A glutamate on a helix of the bacterial hydrogenase maturation factor HypA lay between a hydrophobic patch and a lysine-bearing loop, within the site modelled here for a 116-residue nanobody (VHH). All structures, and the direction of every change in binding, came from computation and were not checked by experiment.

Target sequence: MHEFSISSEIVRTVLDTVEKNNGKKVLSIQLEIGELTLFNIEQVTFLIHELFKGSVAEDAEVKIKTIKARIHCKACGYKGGIRSEREDPFKHFALQTCPQCNSFQNKVEKGRECILKRIQVVR

Starting nanobody: QVQLVESGGGLVRTGGSLRLSCAASGSVGSLTIWKWYRQAPGLQREWIATIVDNVYPFYASSVEGRFTGSRENEETVYLYLNNLEPEDTAVYYCEVLVVDTRERYWGQGTQVTVSS

Folding the sequences together gives this model.
């Protein structure tokens, strides 16, 4: 499951960073996660807390901001978000097509990121 | 019910090595988080390793570089203890979290004793 992979990578980065900076305790972390990653935010939060247990980050607050998608259609010039809500979020092809012209020729400018934005530590 | 059984503990001299294993009595699936802890006499239980997948485990600083965790299969993990010191003397426990059910299982522990 890719939530395991990304959560493990985030935790490793946090703990390595704190060690390199001689931090004694992690108070919080801030993440930005794009909506096109399709990560289950509750699951990512749960996994990060679970992986922090026992470490200097055991009690850290995990703050996650979801980043809305932004695309640029090369076929018709549309710039904006992805299709408005359909009741079927499993239609990956609908997420890949321009809402204006249905072209697959889209550049994704935002919405696929997963960024560790900030680590707040006590030294 | 799933039961965890640790094994491989024993008496070893300073500088020695051991391989601990932790085996589940039933299926826990592939979506699991495995941890090793230890508890020395008179001390609080100490986290020492987390094993999530066949990808790089996490270690407490007190054991990093000396201990290596690995996952053998979906029901078994190992902890390789190298360059053992008397302060590594403890009962070693494993834990598994099954992510889908959020159920936790603990073993009863295996004793490691490191002599001078």
């Amino acid at each position: 499951m890719h939530e395991f992979s990304i959560s493990s990578e985030i935790v490793r980065t946090v703990l390595d960073t704190v060690e390199k900076n001689n931090g004694k305790k992690v108070l919080s972390i801030q993440l930005e996660i794009g909506e096109l990653t399709l990560f289950n935010i509750e699951q990512v939060t749960f996994l990060i807390h679970e992986l922090f247990k026992g470490s200097v980050a055991e009690d850290a607050e995990v703050k996650i901001k979801t980043i809305k998608a932004r695309i640029h259609c090369k076929a018709c010039g549309y710039k904006g978000g992805i299709r408005s809500e359909r009741e079927d979020p499993f239609k990956h092809f609908a997420l890949q097509t321009c809402p204006q012209c249905n072209s697959f020729q889209n550049k994704v400018e935002k919405g696929r990121e997963c960024i560790l934005k900030r680590i707040q530590v006590v030294r | 019910q799933v039961q965890l059984v640790e094994s491989g503990g024993g008496l070893v001299r300073t500088g020695g090595s051991l391989r601990l294993s932790c085996a589940a009595s039933g299926s826990v699936g592939s979506l699991t988080i495995w941890k090793w802890y230890r508890q020395a006499p008179g001390l609080q239980r100490e986290w020492i390793a987390t094993i999530v997948d066949n990808v790089y485990p996490f270690y407490a600083s007190s054991v990093e570089g000396r201990f290596t965790g690995s996952r053998e299969n979906e029901e078994t993990v190992y902890l390789y203890l190298n360059n053992l010191e008397p302060e590594d003397t403890a009962v070693y426990y494993c834990e598994v979290l099954v992510v889908d059910t959020r159920e936790r299982y603990w073993g009863q522990g295996t004793q490691v004793t490191v002599s001078s």

Numbering is sequential along each chain and follows no antibody scheme. Each variant was made from, and compared with, the best design up to that point, termed the parent. Substitutions always refer to the binder.

Thr50→Ile/Val55→Ala altered CDR2 residues that only grazed target Leu51 and Arg12, respectively. Predicted affinity was reduced. Ile50 brushed target Glu50, Leu51 and Lys53, Ala55 remained marginal, and binder Lys35 now lay near target Lys53. Repulsion between the lysines may have contributed, but neither substitution could be singled out.

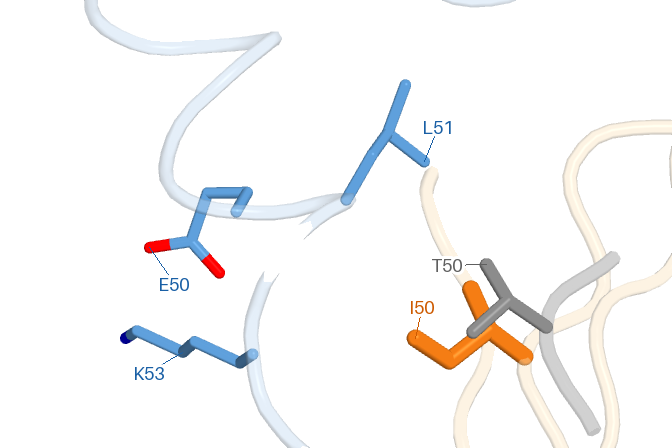
Thr50→Ile beside target Glu50, Leu51 and Lys53, with the old side chain gray, the new one orange and target residues blue. Only one of the repeated predictions is pictured each time, with dashes for its possible hydrogen bonds; a bond that most other predictions lack is treated as absent in the text.

Thr50→Gly removed the side chain that grazed target Leu51. The computed result was a probable loss of affinity. Gly50 made no steady contact. So light a touch hardly explains the loss, and threonine may instead have supported the local binder structure.

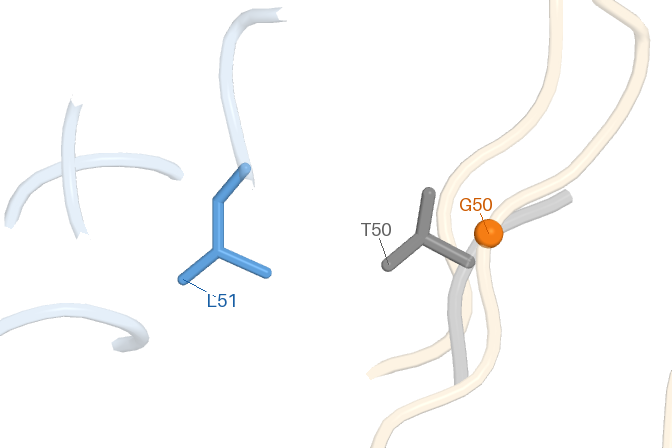
Thr50→Gly near target Leu51.

Tyr56→Phe deleted the hydroxyl from a CDR2 ring that rested on target Arg12. Predicted recognition was about equal to the parent's. Phe56 packed against target Ser8, Val11 and Arg12, while binder Phe58 lost Ser8. The packing seemed mainly redistributed, and the hydroxyl dispensable.

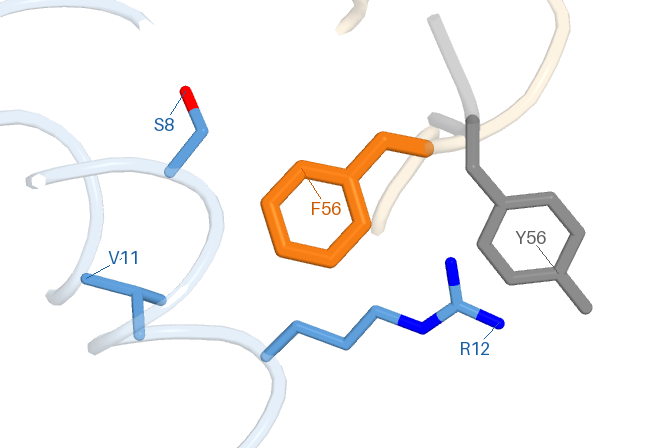
Tyr56→Phe with target Ser8, Val11 and Arg12.

Val52→Pro changed a CDR2 residue lying against target Phe4. The model suggested no real effect on recognition. Pro52 touched target Phe4 and Leu51, binder Asp53 also reached Phe4, and binder Phe58 lost target Ser8. Either compact nonpolar residue apparently suited this hydrophobic patch.

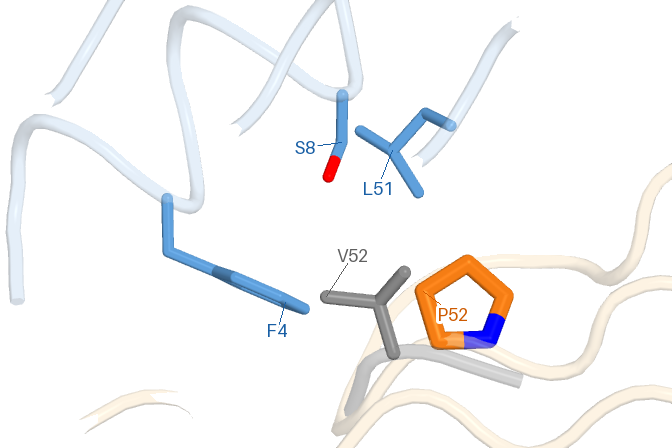
Val52→Pro with target Phe4, Ser8 and Leu51.

Arg104→Phe replaced a CDR3 arginine that formed a salt bridge with target Glu50, close to the like-charged target Lys53. The variant was predicted to be impaired in binding. Phe104 merely packed on Glu50, and binder Phe58 and Val99 lost target Ser8 and Phe4, respectively. The ion pair was probably worth more than relief from the nearby lysine.

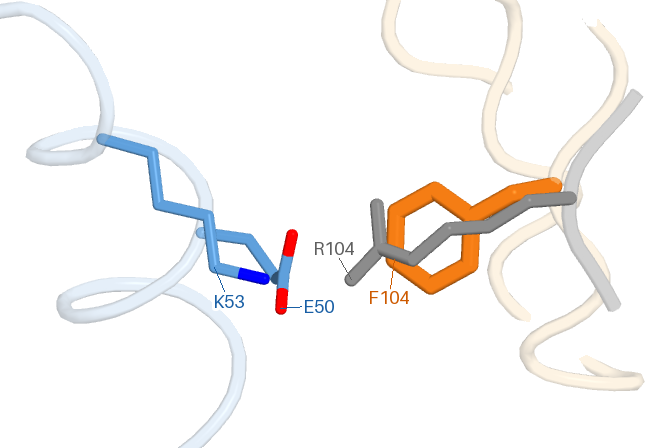
Arg104→Phe with target Glu50 and Lys53.

Leu97→Arg introduced a charge where CDR3 leaned on target Phe46 and Glu50. Modelled binding was weaker than the parent's. Arg97 kept both contacts and paired with Glu50, but it approached target Lys53, and binder Lys35 lost its own bridge to Glu50. Another cation probably crowded an already positive cluster.

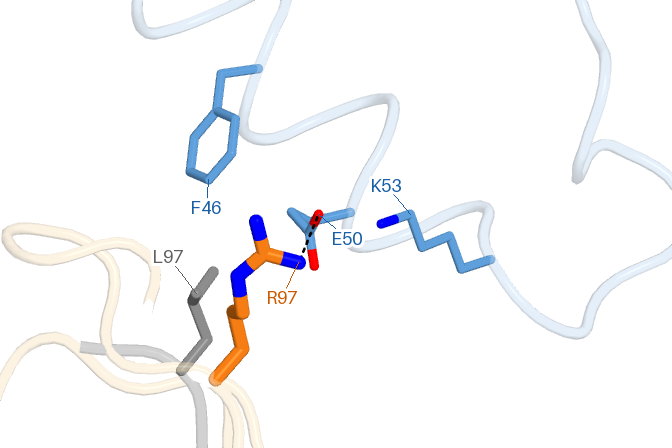
Leu97→Arg with target Phe46, Glu50 and Lys53.

Lys35→Ile/Arg102→Met removed two positive charges. In CDR1, Lys35 had bound target Glu50 through a salt bridge and a backbone hydrogen bond. In CDR3, Arg102 had paired with target Glu42, hydrogen-bonded to Gln43 and rested on Phe46. Predicted affinity was sharply reduced, and the binder could not be placed reliably. Losing polar anchors at two points was a plausible cause, although their shares could not be separated.

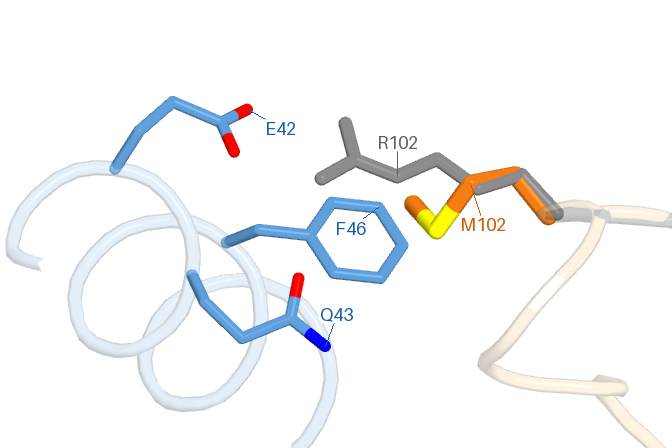
Arg102→Met, with the variant laid onto the parent's pose, beside target Glu42, Gln43 and Phe46.

Phe58→Tyr/Arg102→Leu changed the CDR2 ring covering target Ser8, Val11 and Arg12, together with the arginine contacting target Glu42, Gln43 and Phe46. The calculation pointed to a loss of affinity. Tyr58 packed instead on target Leu15 and Ser55 and hydrogen-bonded to the Leu51 backbone, while Leu102 retained only Phe46. The relocated ring, the missing polar contacts or both could have been responsible.

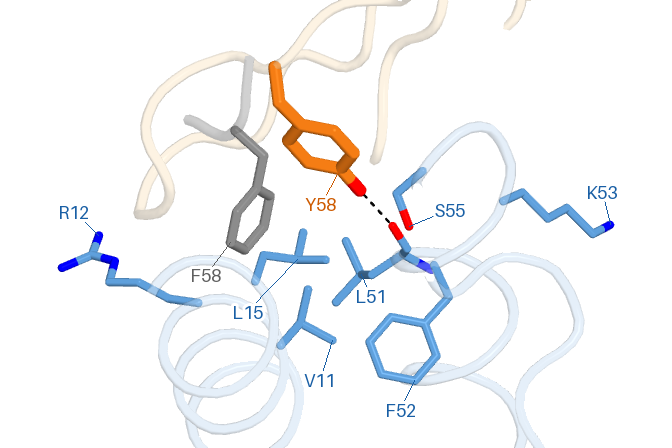
Phe58→Tyr with target Val11, Arg12, Leu15, Leu51, Phe52, Lys53 and Ser55.

Leu97→Val shortened the side chain lying on target Phe46 and Glu50. Predicted recognition matched the parent's. Val97 kept only Glu50, suggesting that an uncharged, branched residue sufficed here without reaching Phe46.

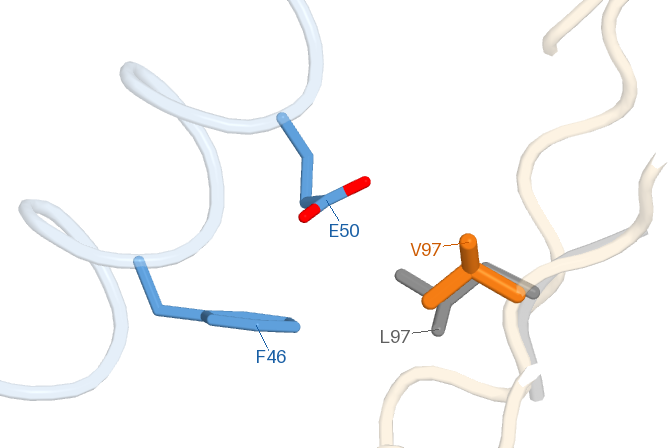
Leu97→Val with target Phe46 and Glu50.

Tyr56→His/Asp100→Arg exchanged the ring on target Arg12 and reversed the charge of a CDR3 residue with no steady target contact. The model suggested enhanced recognition, and this variant became the parent. His56 still packed on Arg12 and added hydrogen bonding to it, including a backbone interaction. Arg100 made no lasting contact. The hydrogen bonds offered one explanation, but a longer-range effect of the charge reversal could not be excluded.

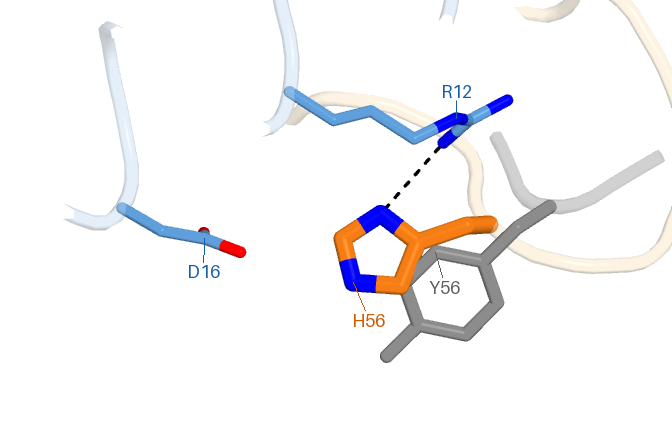
Tyr56→His with target Arg12 and Asp16.

Ser30→Ala removed a hydroxyl from a CDR1 residue that did not steadily touch the target. The variant was essentially unchanged in predicted binding. Ala30 also stayed clear, consistent with a peripheral position.

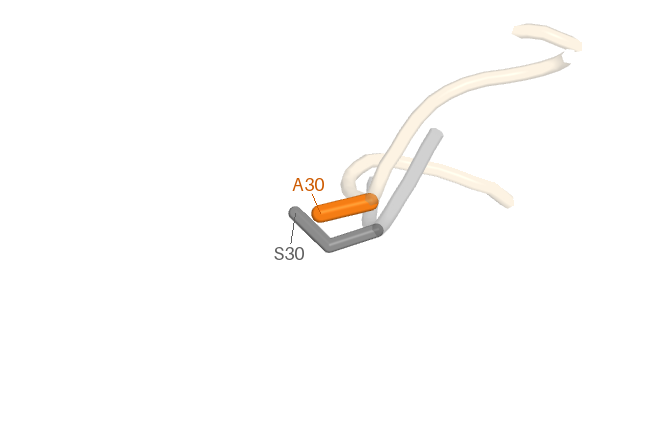
Ser30→Ala, with no target residue near enough to be drawn.

Leu97→Ala/Arg104→Asn trimmed the residue packed on target Phe46 and Glu50 and removed one of the salt bridges to Glu50. Modelled binding was far weaker than the parent's, and no dependable pose emerged. Withdrawing packing and charge pairing together probably undermined the hold of CDR3 on this helix.

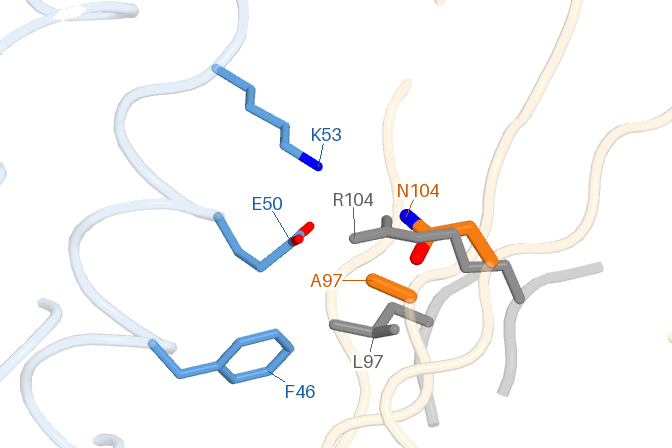
Leu97→Ala/Arg104→Asn with target Phe46, Glu50 and Lys53.

Thr32→Ser took a methyl group from a CDR1 residue at the fringe of target Phe4. Predicted affinity was about the same. Ser32 skimmed Phe4 just as lightly, so the methyl apparently contributed little.

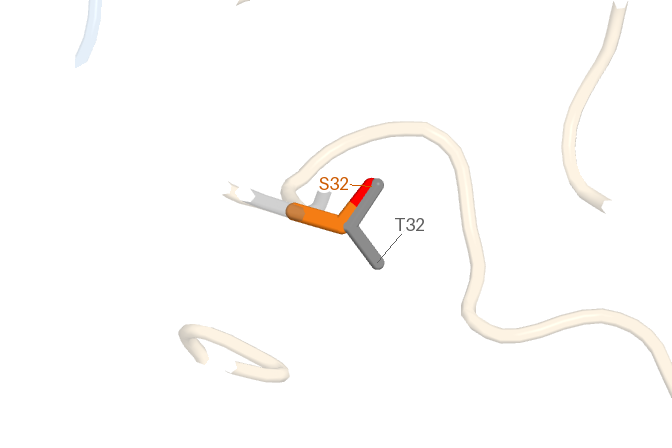
Thr32→Ser, with no target residue near enough to be drawn.

His56→Gln/Glu95→Asn replaced the histidine bound to target Arg12 and a CDR3 glutamate lying near the like-charged target Glu50. The computation indicated no real difference in affinity. Gln56 kept only the backbone hydrogen bond to Arg12, and Asn95 had no steady contact. Binder Lys35 lost its salt bridge to Glu50 but gained a hydrogen bond to the target Lys53 backbone, and binder Val99 left target Phe4. Reduced repulsion and the new bond may have offset these losses.

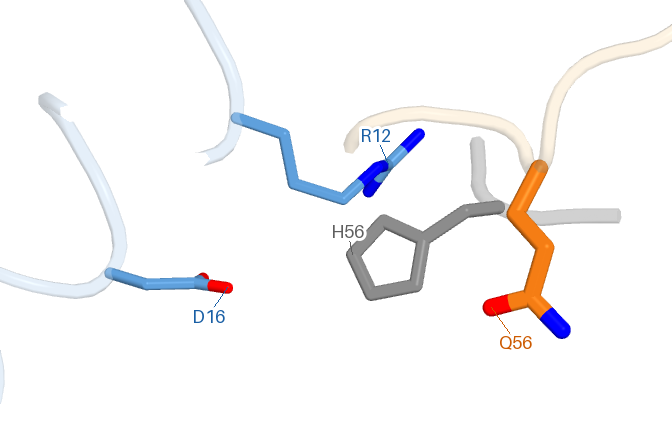
His56→Gln with target Arg12 and Asp16.

Lys35→Tyr/His56→Tyr put tyrosines in place of the lysine paired with target Glu50 and the histidine on target Arg12. Predicted recognition was poorer than the parent's. Tyr35 hydrogen-bonded to Glu50 and packed on target Lys53, while Tyr56 kept the packing and backbone bond to Arg12 but not the other hydrogen bonding. Binder Glu95 moved from the vicinity of Glu50 into a salt bridge with Lys53, and binder Ile33 lost Glu50. The new contacts apparently failed to compensate, though either substitution could have caused the decline.

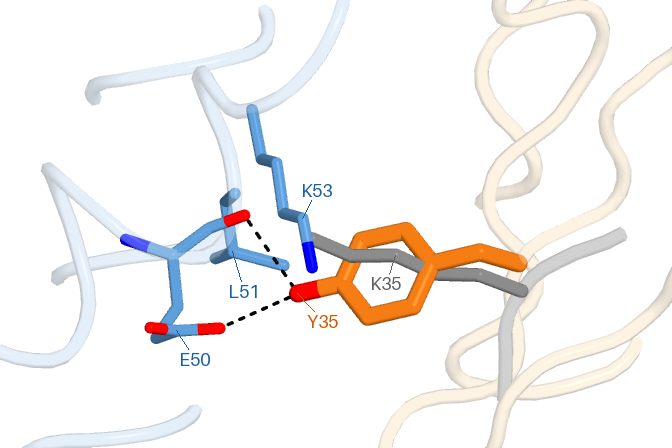
Lys35→Tyr with target Glu50, Leu51 and Lys53.

Pro57→Ile replaced a CDR2 proline that scarcely reached target Arg12. The model suggested enhanced recognition, and the variant became the parent. Ile57 itself made no steady contact, but neighbouring His56 gained packing on target Ser8 and Glu9 and a hydrogen bond to Glu9. Removing proline's backbone constraint probably let the histidine settle better against the helix.

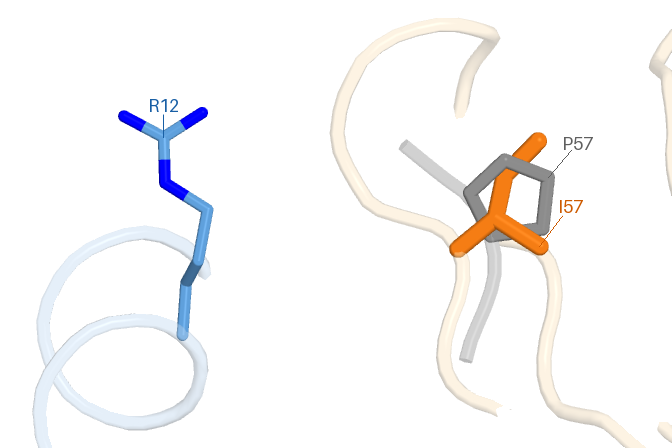
Pro57→Ile near target Arg12.

Leu31→Glu placed a charge on a CDR1 residue that covered target Met1 and Phe4. The variant was unchanged in predicted binding. Glu31 preserved both contacts and hydrogen-bonded to the Met1 backbone, which may have balanced its less hydrophobic character.

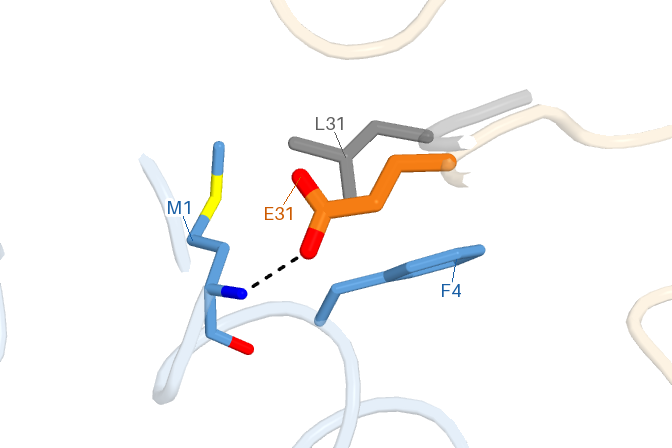
Leu31→Glu with target Met1 and Phe4.

Ser30→Val/Lys35→Tyr changed a serine that in this parent grazed target Phe4, along with the lysine bound to target Glu50. Modelled binding was weaker than the parent's. Val30 remained marginal. Tyr35 hydrogen-bonded to Glu50 and packed on target Lys53, but lacked the lysine's salt bridge and backbone bond. Binder Val52 gained target Leu51, and binder Glu95 no longer lay near Glu50. Tyrosine was the likelier cause, having also appeared in an earlier weakened variant, but it was never tested alone.

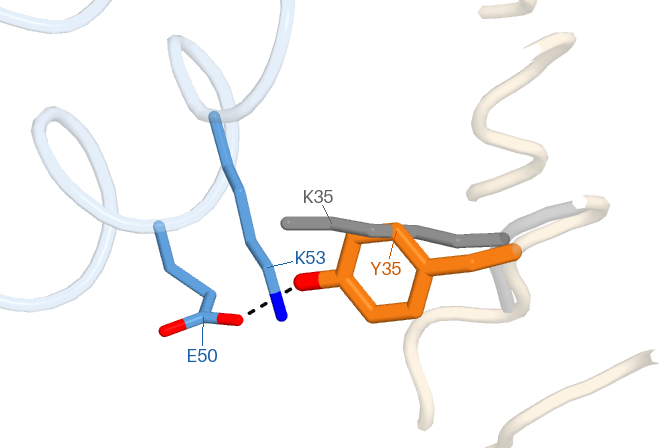
Lys35→Tyr with target Glu50 and Lys53.

The best design overall carried Tyr56→His/Pro57→Ile/Asp100→Arg. It had a confidently modelled interface and was predicted to bind better than the starting nanobody.

Final nanobody: QVQLVESGGGLVRTGGSLRLSCAASGSVGSLTIWKWYRQAPGLQREWIATIVDNVHIFYASSVEGRFTGSRENEETVYLYLNNLEPEDTAVYYCEVLVVRTRERYWGQGTQVTVSS

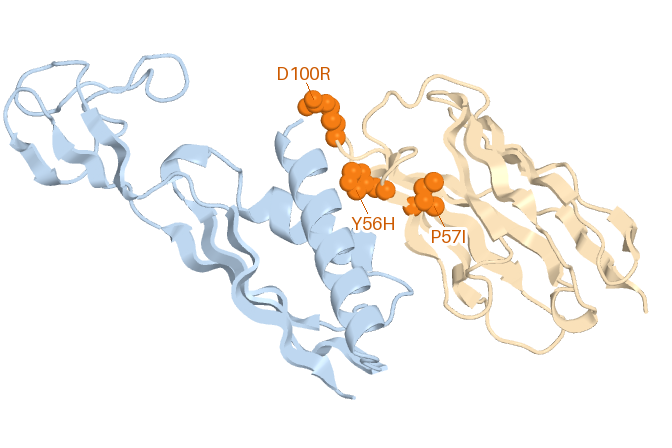
The final complex, with the target pale blue, the binder pale orange and side chains that differ from the start shown as orange spheres.

Taken together, the predictions favored positive side chains facing the target's glutamates: binder Lys35 and Arg104 at Glu50, and binder Arg102 at Glu42, where it also reached Gln43 and Phe46. Every variant replacing one of these fared worse, although only Arg104 was changed alone. Between them, binder position 97 suited leucine or valine, but not a further arginine close to target Lys53.

The hydrophobic patch of target Phe4, Leu47 and Leu51 was covered by binder Leu31, Ile33, Val52 and Val99, with glutamate tolerated at 31 and proline at 52. Along the target helix bearing Ser8, Glu9, Val11, Arg12 and Leu15, the favored arrangement was binder Phe58 beside a hydrogen-bonding His56, with isoleucine rather than proline at 57. Binder positions 30 and 32 accepted small changes, whereas Thr50 was best retained despite its faint contact. Above all, the predictions argued against removing two contacts to the target helix spanning Glu42 to Glu50 at once, as happened in both variants that lost a reliable pose.